# Shaping a nanobody against TusB

The target is TusB, a sulfurtransferase complex subunit from an unclassified Oleiphilus; the sequence may cover just one domain.

Target sequence: MSTLHSINLPPSSKSDWETLINGLNDTDDVILIEDACYATTDLSLVNRILERIPHIYTLESDTLSRGLEPPLNKQVILCNYEMFVQLSCEHTKVISWTR

The site spans an acidic stretch (D26 to D29), a loop carrying P54 and H55, another carrying K74 and Q75, strand residues Y57 and I77, and a helical face from E82 to E90. The binder is a 121-residue nanobody, numbered sequentially rather than by an antibody scheme.

Starting nanobody: QVQLQESGGGLVQAGGSLRLSCAASGTGSSRYPMGWYRQAPGKEREFVAAILPIGITKYADSVKGRFTISRDNAKNTVYLQMNSLKPEDTAVYYCAVLRGFSPDADDALYWGQGTQVTVSS

Computed backbone of the complex, before any changes:
């Protein structure tokens, strides 16, 4: 069983991010959408996630629309909608972290 | 530790086809992108193709439409089907386990030993 975690909450939503990270299994994936894309600039947060799983996906349209540069960390992968659909299909379950 | 073993290289006439295989041993490699690079004599190692565990692929412009990368996660093996080969494709082909989905060779975690592909005119 594996889960795709979709999060749209900004990094300032500390409790939700802590719960997400602490609940990650090594078969899970994370995709950042909307304001969660700001997490790509938080090296500590990125590294904490990457201690659990090998990659973080960030939705390209949301990343670029916020003026964020492509991530320098190669394990943070820009993801278009086609890849997002594929990610959702490859996991048993999708959990949405939203307000 | 991951070990990579390439096979399938050889001599082929221009216009021909070859299929390269790369078997990975070791835990965790199936969760990482894998790719193919090549190095011709006197040139730097260049990106050919990469594939994510979820099957999304990326190709160098010079091989797009002619080469196809695929993977079998159960066998922990990546393949490169090379069609319509040209003398310019002559090189040592290297399999790699990649940190990310970038063509930058400096991000490879592990390299195979390489397999020679020679395309005669």
């Amino acid at each position: 069983m594996s889960t795709l975690h979709s999060i749209n909450l900004p990094p300032s939503s500390k409790s939700d991010w802590e719960t997400l990270i602490n609940g990650l299994n090594d078969t899970d994936d994370v995709i950042l959408i909307e304001d969660a894309c700001y997490a790509t600039t938080d090296l500590s947060l990125v590294n904490r996630i990457l201690e659990r799983i090998p990659h973080i996906y960030t939705l390209e349209s949301d990343t670029l629309s916020r003026g964020l540069e492509p991530p320098l960390n190669k394990q943070v992968i820009l993801c278009n909608y086609e890849m997002f659909v594929q990610l959702s299909c490859e996991h048993t379950k999708v959990i949405s972290w939203t307000r | 530790q991951v070990q990579l073993q390439e096979s399938g290289g050889g001599l082929v006439q221009a216009g021909g086809s070859l299929r390269l295989s790369c078997a990975a041993s070791g835990t965790g490699s199936s969760r990482y992108p894998m790719g193919w690079y090549r190095q011709a004599p006197g040139k730097e190692r260049e990106f050919v193709a990469a594939i994510l565990p979820i099957g999304i692929t990326k190709y160098a412009d010079s091989v797009k439409g002619r080469f196809t990368i695929s993977r079998d996660n159960a066998k922990n093996t990546v393949y490169l089907q090379m069609n319509s080969l040209k003398p310019e494709d002559t090189a040592v082909y290297y399999c790699a386990v990649l940190r990310g989905f970038s063509p930058d060779a400096d991000d490879a975690l592990y390299w195979g030993q390489g397999t020679q592909v020679t395309v005669s005119s």

All structures and binding effects here are computed, and only experiments could confirm them. Each variant is made from, and compared with, the best design so far, called the reference. Edits are always in the binder.

## The binder's loops and the target's polar patches

Problem: How does P33→F in CDR1 affect the starting design?

Solution: It is a predicted loss. P33 only grazes the target's H55, and with phenylalanine no reliable pose emerges. The ring may be too bulky, or the loop may need proline's rigidity.

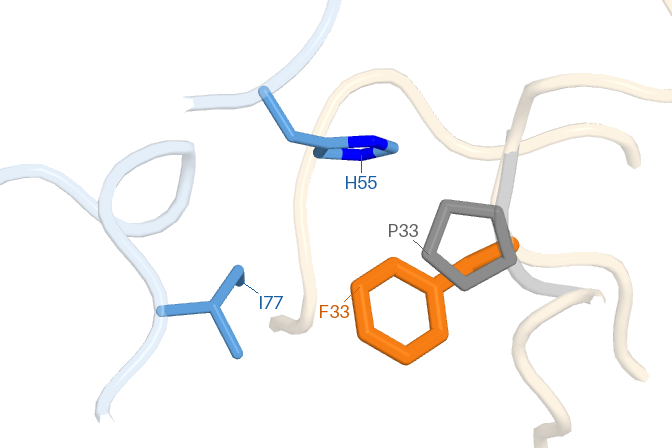
P33→F near target H55 and I77, with the old side chain gray, the new one orange and target residues blue. Only one of the repeated predictions is pictured each time, with dashes for its possible hydrogen bonds; a bond that most other predictions lack is treated as absent in the text.

Problem: What does G100→E do in CDR3?

Solution: The variant is far less likely to bind, by the model. G100 lies at the fringe of target K74, so an acid might seem a natural partner, yet the complex cannot be placed with confidence. Glycine's small size or flexibility may matter more than charge.

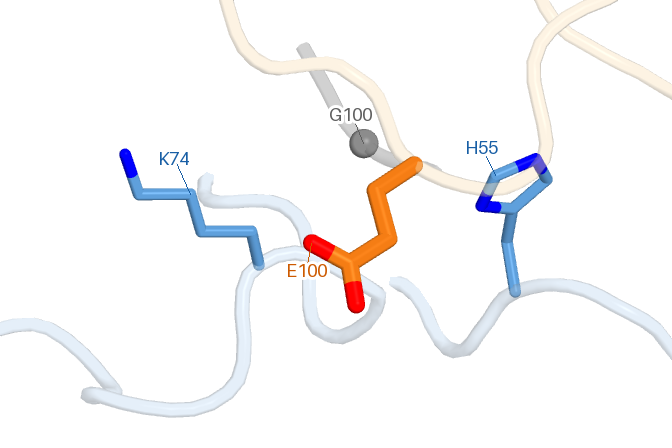
G100→E with target H55 and K74.

Problem: Does I54→V in CDR2 make a difference?

Solution: It performs about the same in silico, and the reference stays. Valine still rests against target L87 and E90 but gives up the packing and backbone hydrogen bond with Q86. Binder D104 also loses its salt bridge to target K74. These contacts appear dispensable here.

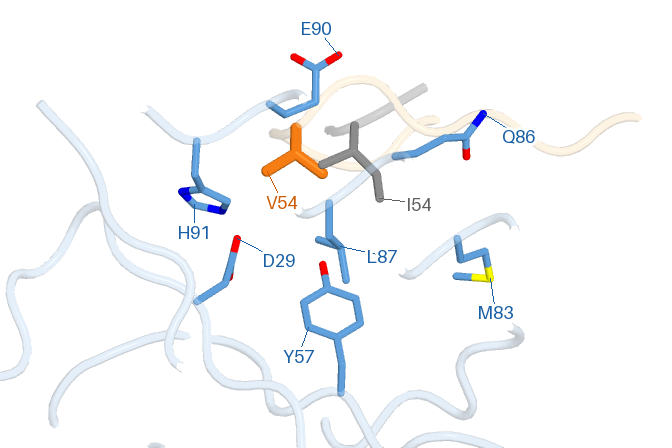
I54→V with target residues including Q86, L87 and E90.

Problem: What follows from R31→L in CDR1 with D104→G in CDR3?

Solution: A large predicted loss follows, with no dependable pose. R31 forms a salt bridge with target D29, hydrogen-bonds to the backbone of D26 and D28, and packs against T27 and P54. Leucine cannot supply those polar bonds. Glycine also removes the charge that pairs with target K74, so the blame cannot be divided.

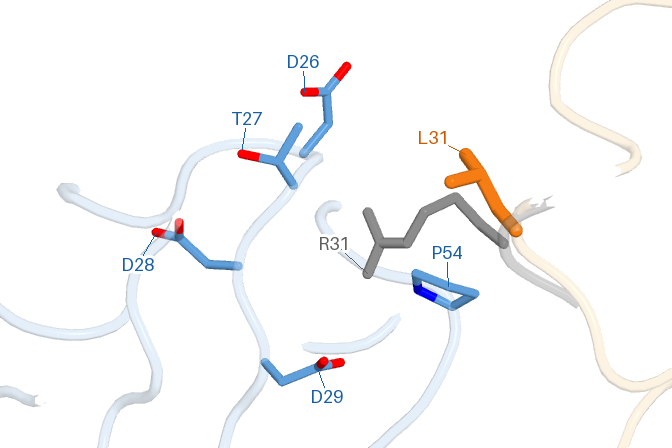
R31→L laid onto the reference's pose, with target D26 to D29 and P54.

Problem: How does R31→Y fare alongside R99→Q in CDR3?

Solution: The pair underperforms badly in silico, leaving the pose uncertain. Tyrosine has no positive charge for target D29. In the reference, R99 lies against target Q75 and bonds to H55 through its own backbone. Either replacement could be responsible.

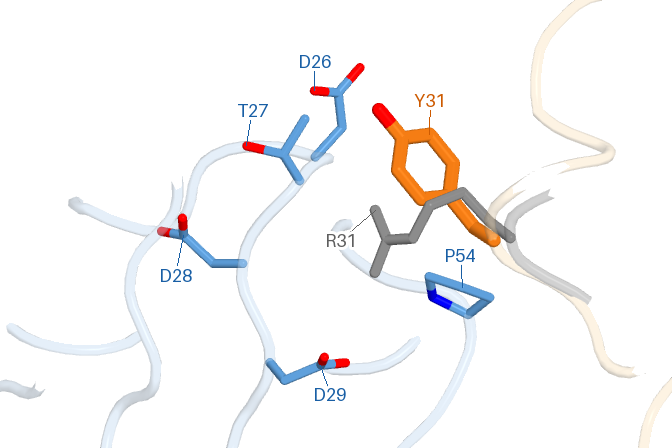
R31→Y with target D26 to D29 and P54.

## The helical face and its surroundings

Problem: What is the effect of I56→F in CDR2?

Solution: It is a large predicted gain and becomes the reference. Isoleucine packs against target M83 and Q86; phenylalanine keeps both and reaches E82. Binder L52 and F101 also settle against M83. The broad ring probably covers the helix better and helps gather a hydrophobic cluster around the methionine.

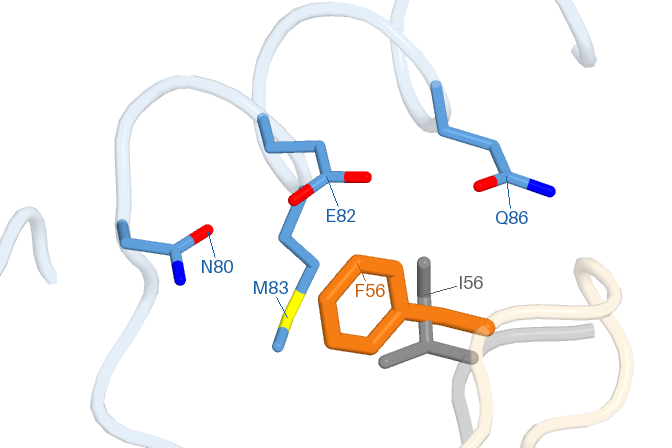
I56→F with target N80, E82, M83 and Q86.

Problem: What happens with R31→F and, in CDR2, L52→D?

Solution: Binding becomes much less likely, by the model, and no trustworthy pose remains. Phenylalanine cannot reproduce arginine's bonds to the acidic stretch, while aspartate puts a charge where leucine meets target M83. Both are plausible costs.

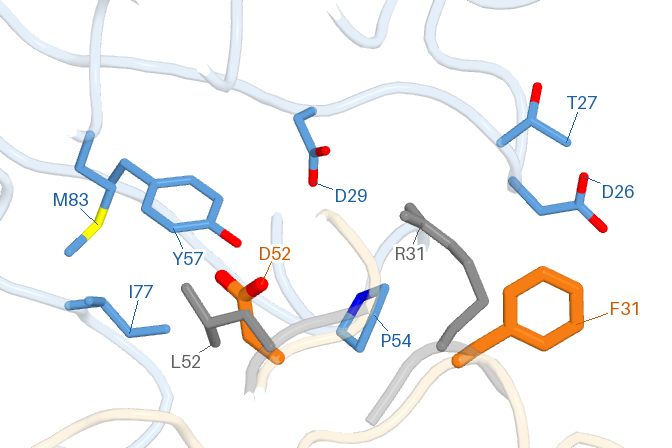
R31→F and L52→D laid onto the reference's pose, with target residues including D29, I77 and M83.

Problem: How does R31→N combine with R99→Y?

Solution: The result is a large predicted loss, without a convincing pose. Asparagine can donate hydrogen bonds but lacks arginine's reach and charge for target D29. The other edit replaces a flexible chain lying along target K74 and Q75 with a stiff ring.

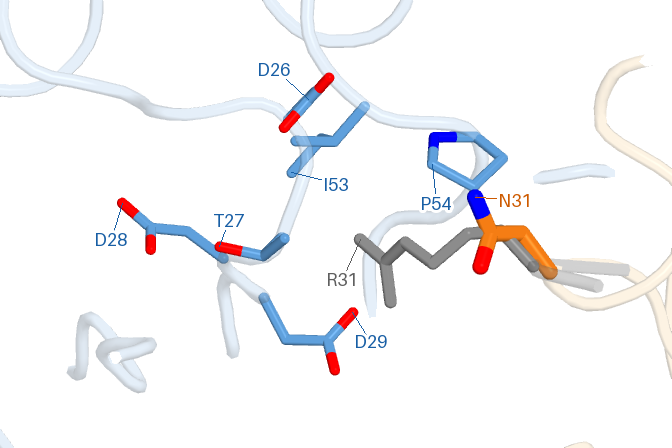
R31→N with target D26 to D29, I53 and P54.

Problem: What does F101→Y in CDR3 do to this reference?

Solution: It underperforms in silico. Phenylalanine packs against target I77 and M83, whereas tyrosine holds no lasting contact. Binder L52 leaves M83, and I54 loses its backbone bond to target Q86. The added hydroxyl may disturb the cluster as it is arranged in this design.

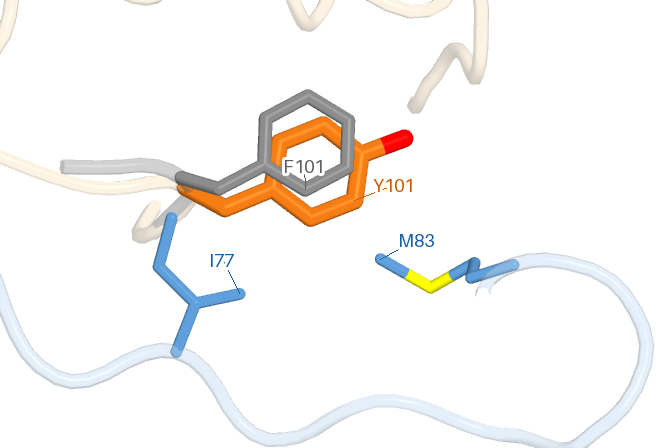
F101→Y with target I77 and M83.

Problem: What does R99→Y do by itself?

Solution: It is a predicted loss. The backbone bond to target H55 survives, but packing against K74 and Q75 goes, and binder L52 and F101 lose their hydrophobic contacts. A pose persists, which suggests that R31→N contributes to the heavier loss when the two are combined.

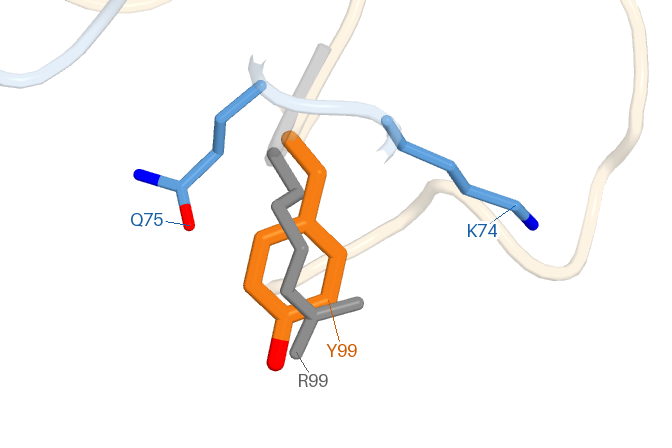
R99→Y with target K74 and Q75.

## The strands and neighbouring loops

Problem: How do Y32→R in CDR1 and P103→E in CDR3 fare together?

Solution: They outperform in silico, and both enter the reference. Position 32 keeps its contact with target P54 but leaves H55, while position 103 makes no steady contact before or after. Binder L52 shifts from target M83 to I77, binder P53 meets target H55, and binder I54 meets target Y57. The backbone bonds to target Q86 and H55 disappear. The interface seems to reseat, but neither edit can be credited alone.

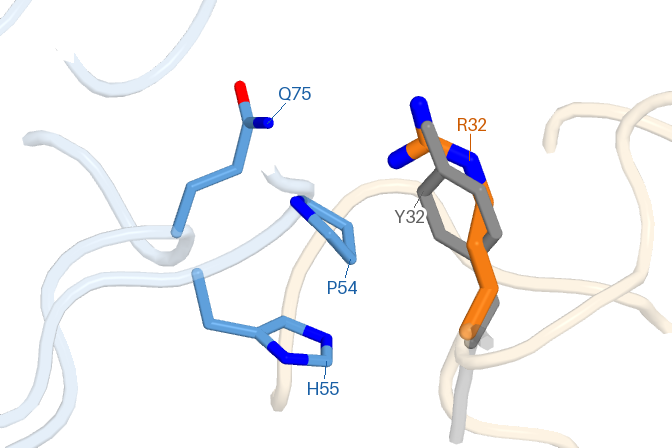
Y32→R with target P54, H55 and Q75.

Problem: What comes of L52→T with F56→L, both in CDR2?

Solution: A large predicted loss results. Threonine scarcely reaches target I77, where leucine packs in the reference. At position 56, leucine keeps target M83 but gives up E82 and Q86. Binder P33 and I54 also lose contact with target H55 and E90, respectively. The smaller side chains probably leave the surface underfilled.

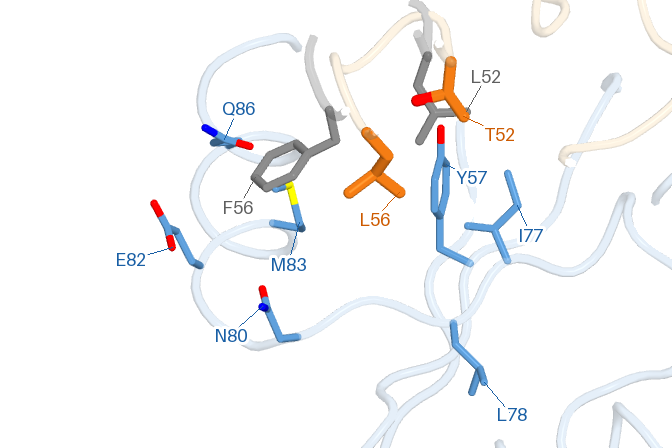
L52→T and F56→L with target residues including I77, E82, M83 and Q86.

Problem: How does G100→Q fare?

Solution: It is far less likely to bind, by the model. Glycine just brushes target K74 and Q75, and glutamine yields no credible pose. Since a neutral side chain fares as poorly as glutamate, charge alone is an unlikely explanation.

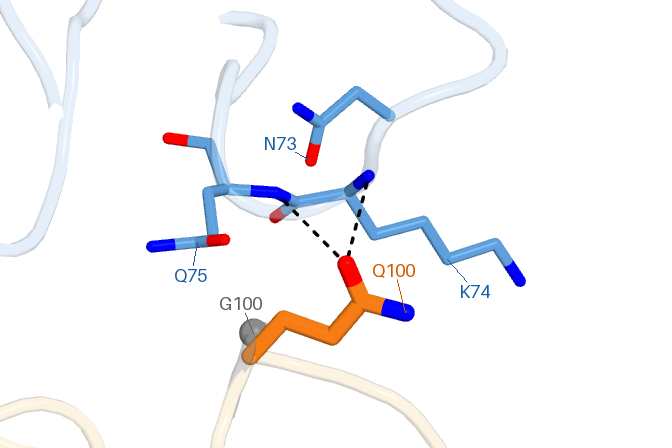
G100→Q with target N73, K74 and Q75.

Problem: What does S102→D in CDR3 change?

Solution: The prediction is essentially unchanged, so serine stays. Aspartate keeps the packing against target K74 and adds a salt bridge. Elsewhere, the contacts with target M83, Q86 and H55 lost on adding R32 and E103 return, replacing those gained then. An exposed salt bridge may earn little because water competes for both charges.

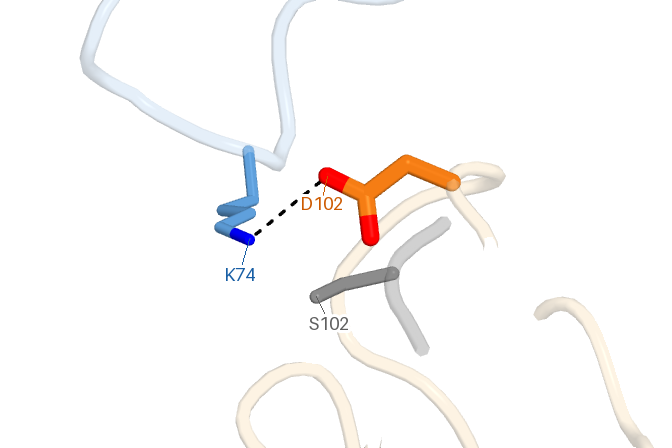
S102→D with target K74.

Problem: What is the effect of R32→S with F101→S?

Solution: The variant underperforms by a wide margin in silico. Position 32 leaves target P54 and only skims H55. F101 packs against target I77 and shares a backbone-to-backbone hydrogen bond with K74, but serine hardly reaches either. Binder L52 also leaves I77. A salt bridge from binder D107 to target K74 appears, apparently too little to offset the lost packing.

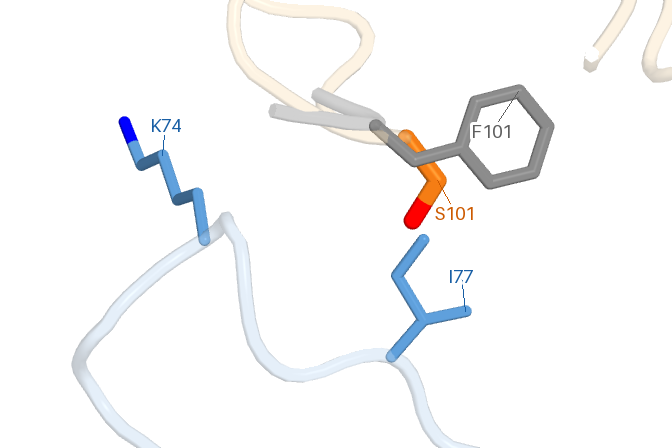
F101→S with target K74 and I77.

Problem: How does R31→G combine with I54→Q?

Solution: It is a large predicted loss, with no reliable pose. Glycine removes the side chain that engages the acidic stretch. Glutamine brings a polar amide to where isoleucine packs against target Y57, L87 and E90. Their separate effects are unknown.

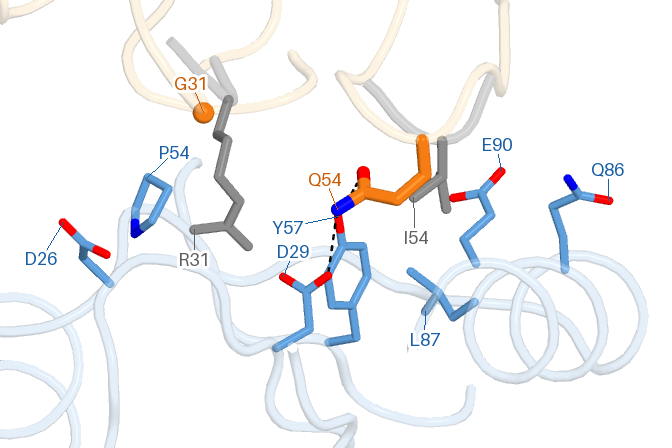
R31→G and I54→Q with target residues including D29, Y57, L87 and E90.

## Between the K74 loop and the helix

Problem: What does G100→T do?

Solution: It makes binding far less likely, by the model. Threonine packs against target K74 and Q75 and hydrogen-bonds to their backbone, while binder D104 and D107 gain salt bridges to K74. However, binder F101 loses its backbone bond to K74, and S102 its packing there. As with glutamate and glutamine, a side chain here may disrupt the loop shape that glycine allows.

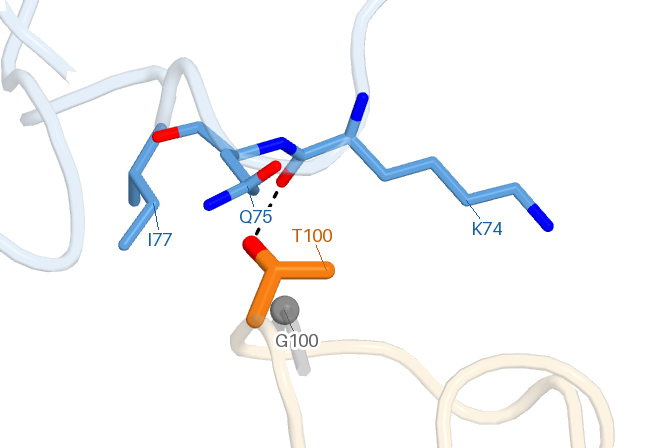
G100→T with target K74, Q75 and I77.

Problem: How do F56→L and R99→L fare together?

Solution: They give a large predicted loss. L56 retains target M83 and Q86 but misses E82, while L99 keeps Q75 and adds K74. Binder L52 and I54 leave the target's strand residues I77 and Y57, though polar bonds to Q86 and K74 appear. The result fits a preference for a ring at 56 without isolating it.

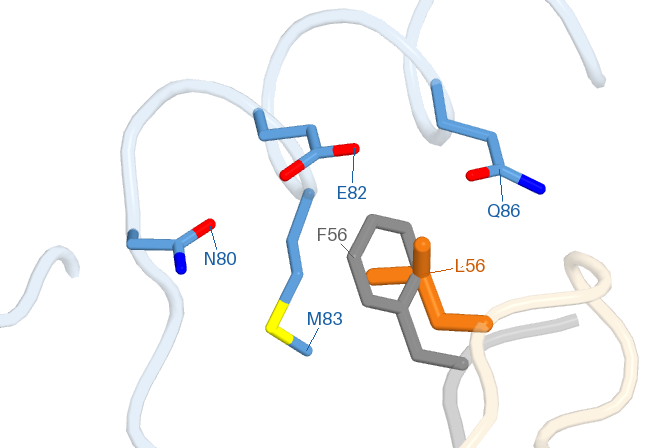
F56→L with target N80, E82, M83 and Q86.

Problem: What happens when T57→A in CDR2 accompanies F101→Y?

Solution: The variant outperforms in silico and becomes the reference. Binder position 57 has no steady target contact in either form. Y101 preserves phenylalanine's backbone bond to target K74 and its packing against I77, and binder I54 gains target M83. These small changes do not clearly explain the gain. F101→Y alone underperforms in an earlier reference, so its effect probably depends on its surroundings, or T57→A supplies the benefit.

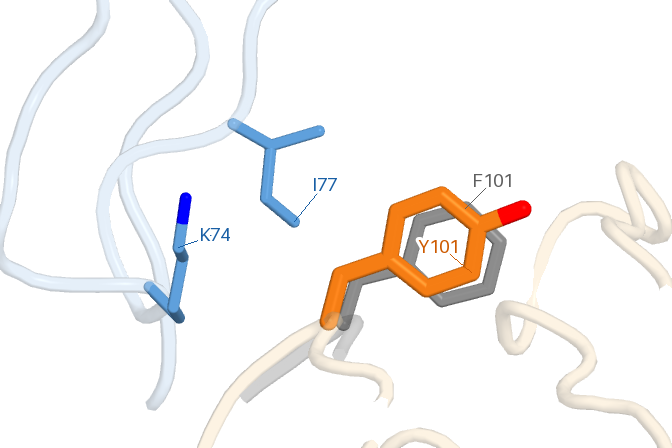
F101→Y with target K74 and I77.

## The whole interface

The best design carries Y32→R, I56→F, T57→A, F101→Y and P103→E. By the model, it is far more likely to bind than the starting nanobody, and its interface is predicted with confidence.

Final nanobody: QVQLQESGGGLVQAGGSLRLSCAASGTGSSRRPMGWYRQAPGKEREFVAAILPIGFAKYADSVKGRFTISRDNAKNTVYLQMNSLKPEDTAVYYCAVLRGYSEDADDALYWGQGTQVTVSS

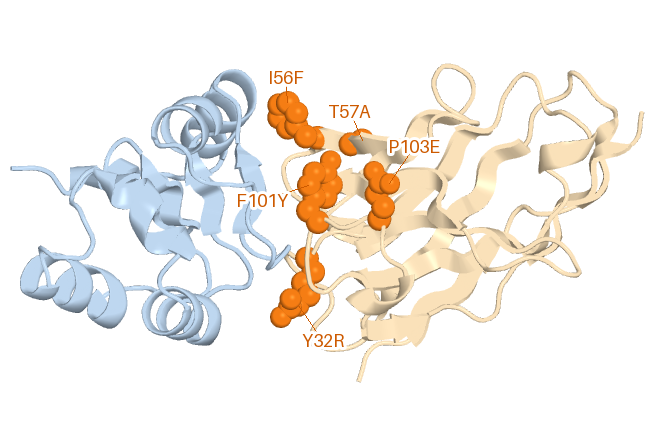
The final complex, with the target pale blue, the binder pale orange and side chains that differ from the start as orange spheres.

The predictions favor an aromatic ring at binder position 56, spread across target E82, M83 and Q86; this is the clearest single gain. Beside it they favor hydrophobic side chains: L52 against target I77, and I54 against target Y57, M83 and L87, with valine tolerated at 54 in the starting design.

At the acidic stretch, they favor R31, pairing with target D29 and bonding to the nearby backbone. Every variant that replaces it loses a reliable pose, although each also carries another edit. Binder R32 adds packing against target P54.

In CDR3, they favor R99 along target Q75, glycine at 100, and a ring at 101 that lies on target I77 while its backbone bonds to K74. Serine and aspartate serve about equally at 102.

They argue against bulk at binder position 33, side chains at 100, and smaller or more polar replacements that strip away hydrophobic packing. Extra salt bridges to target K74 bring no evident predicted benefit, so preserving loop shape and packing looks more useful than adding charge pairs there.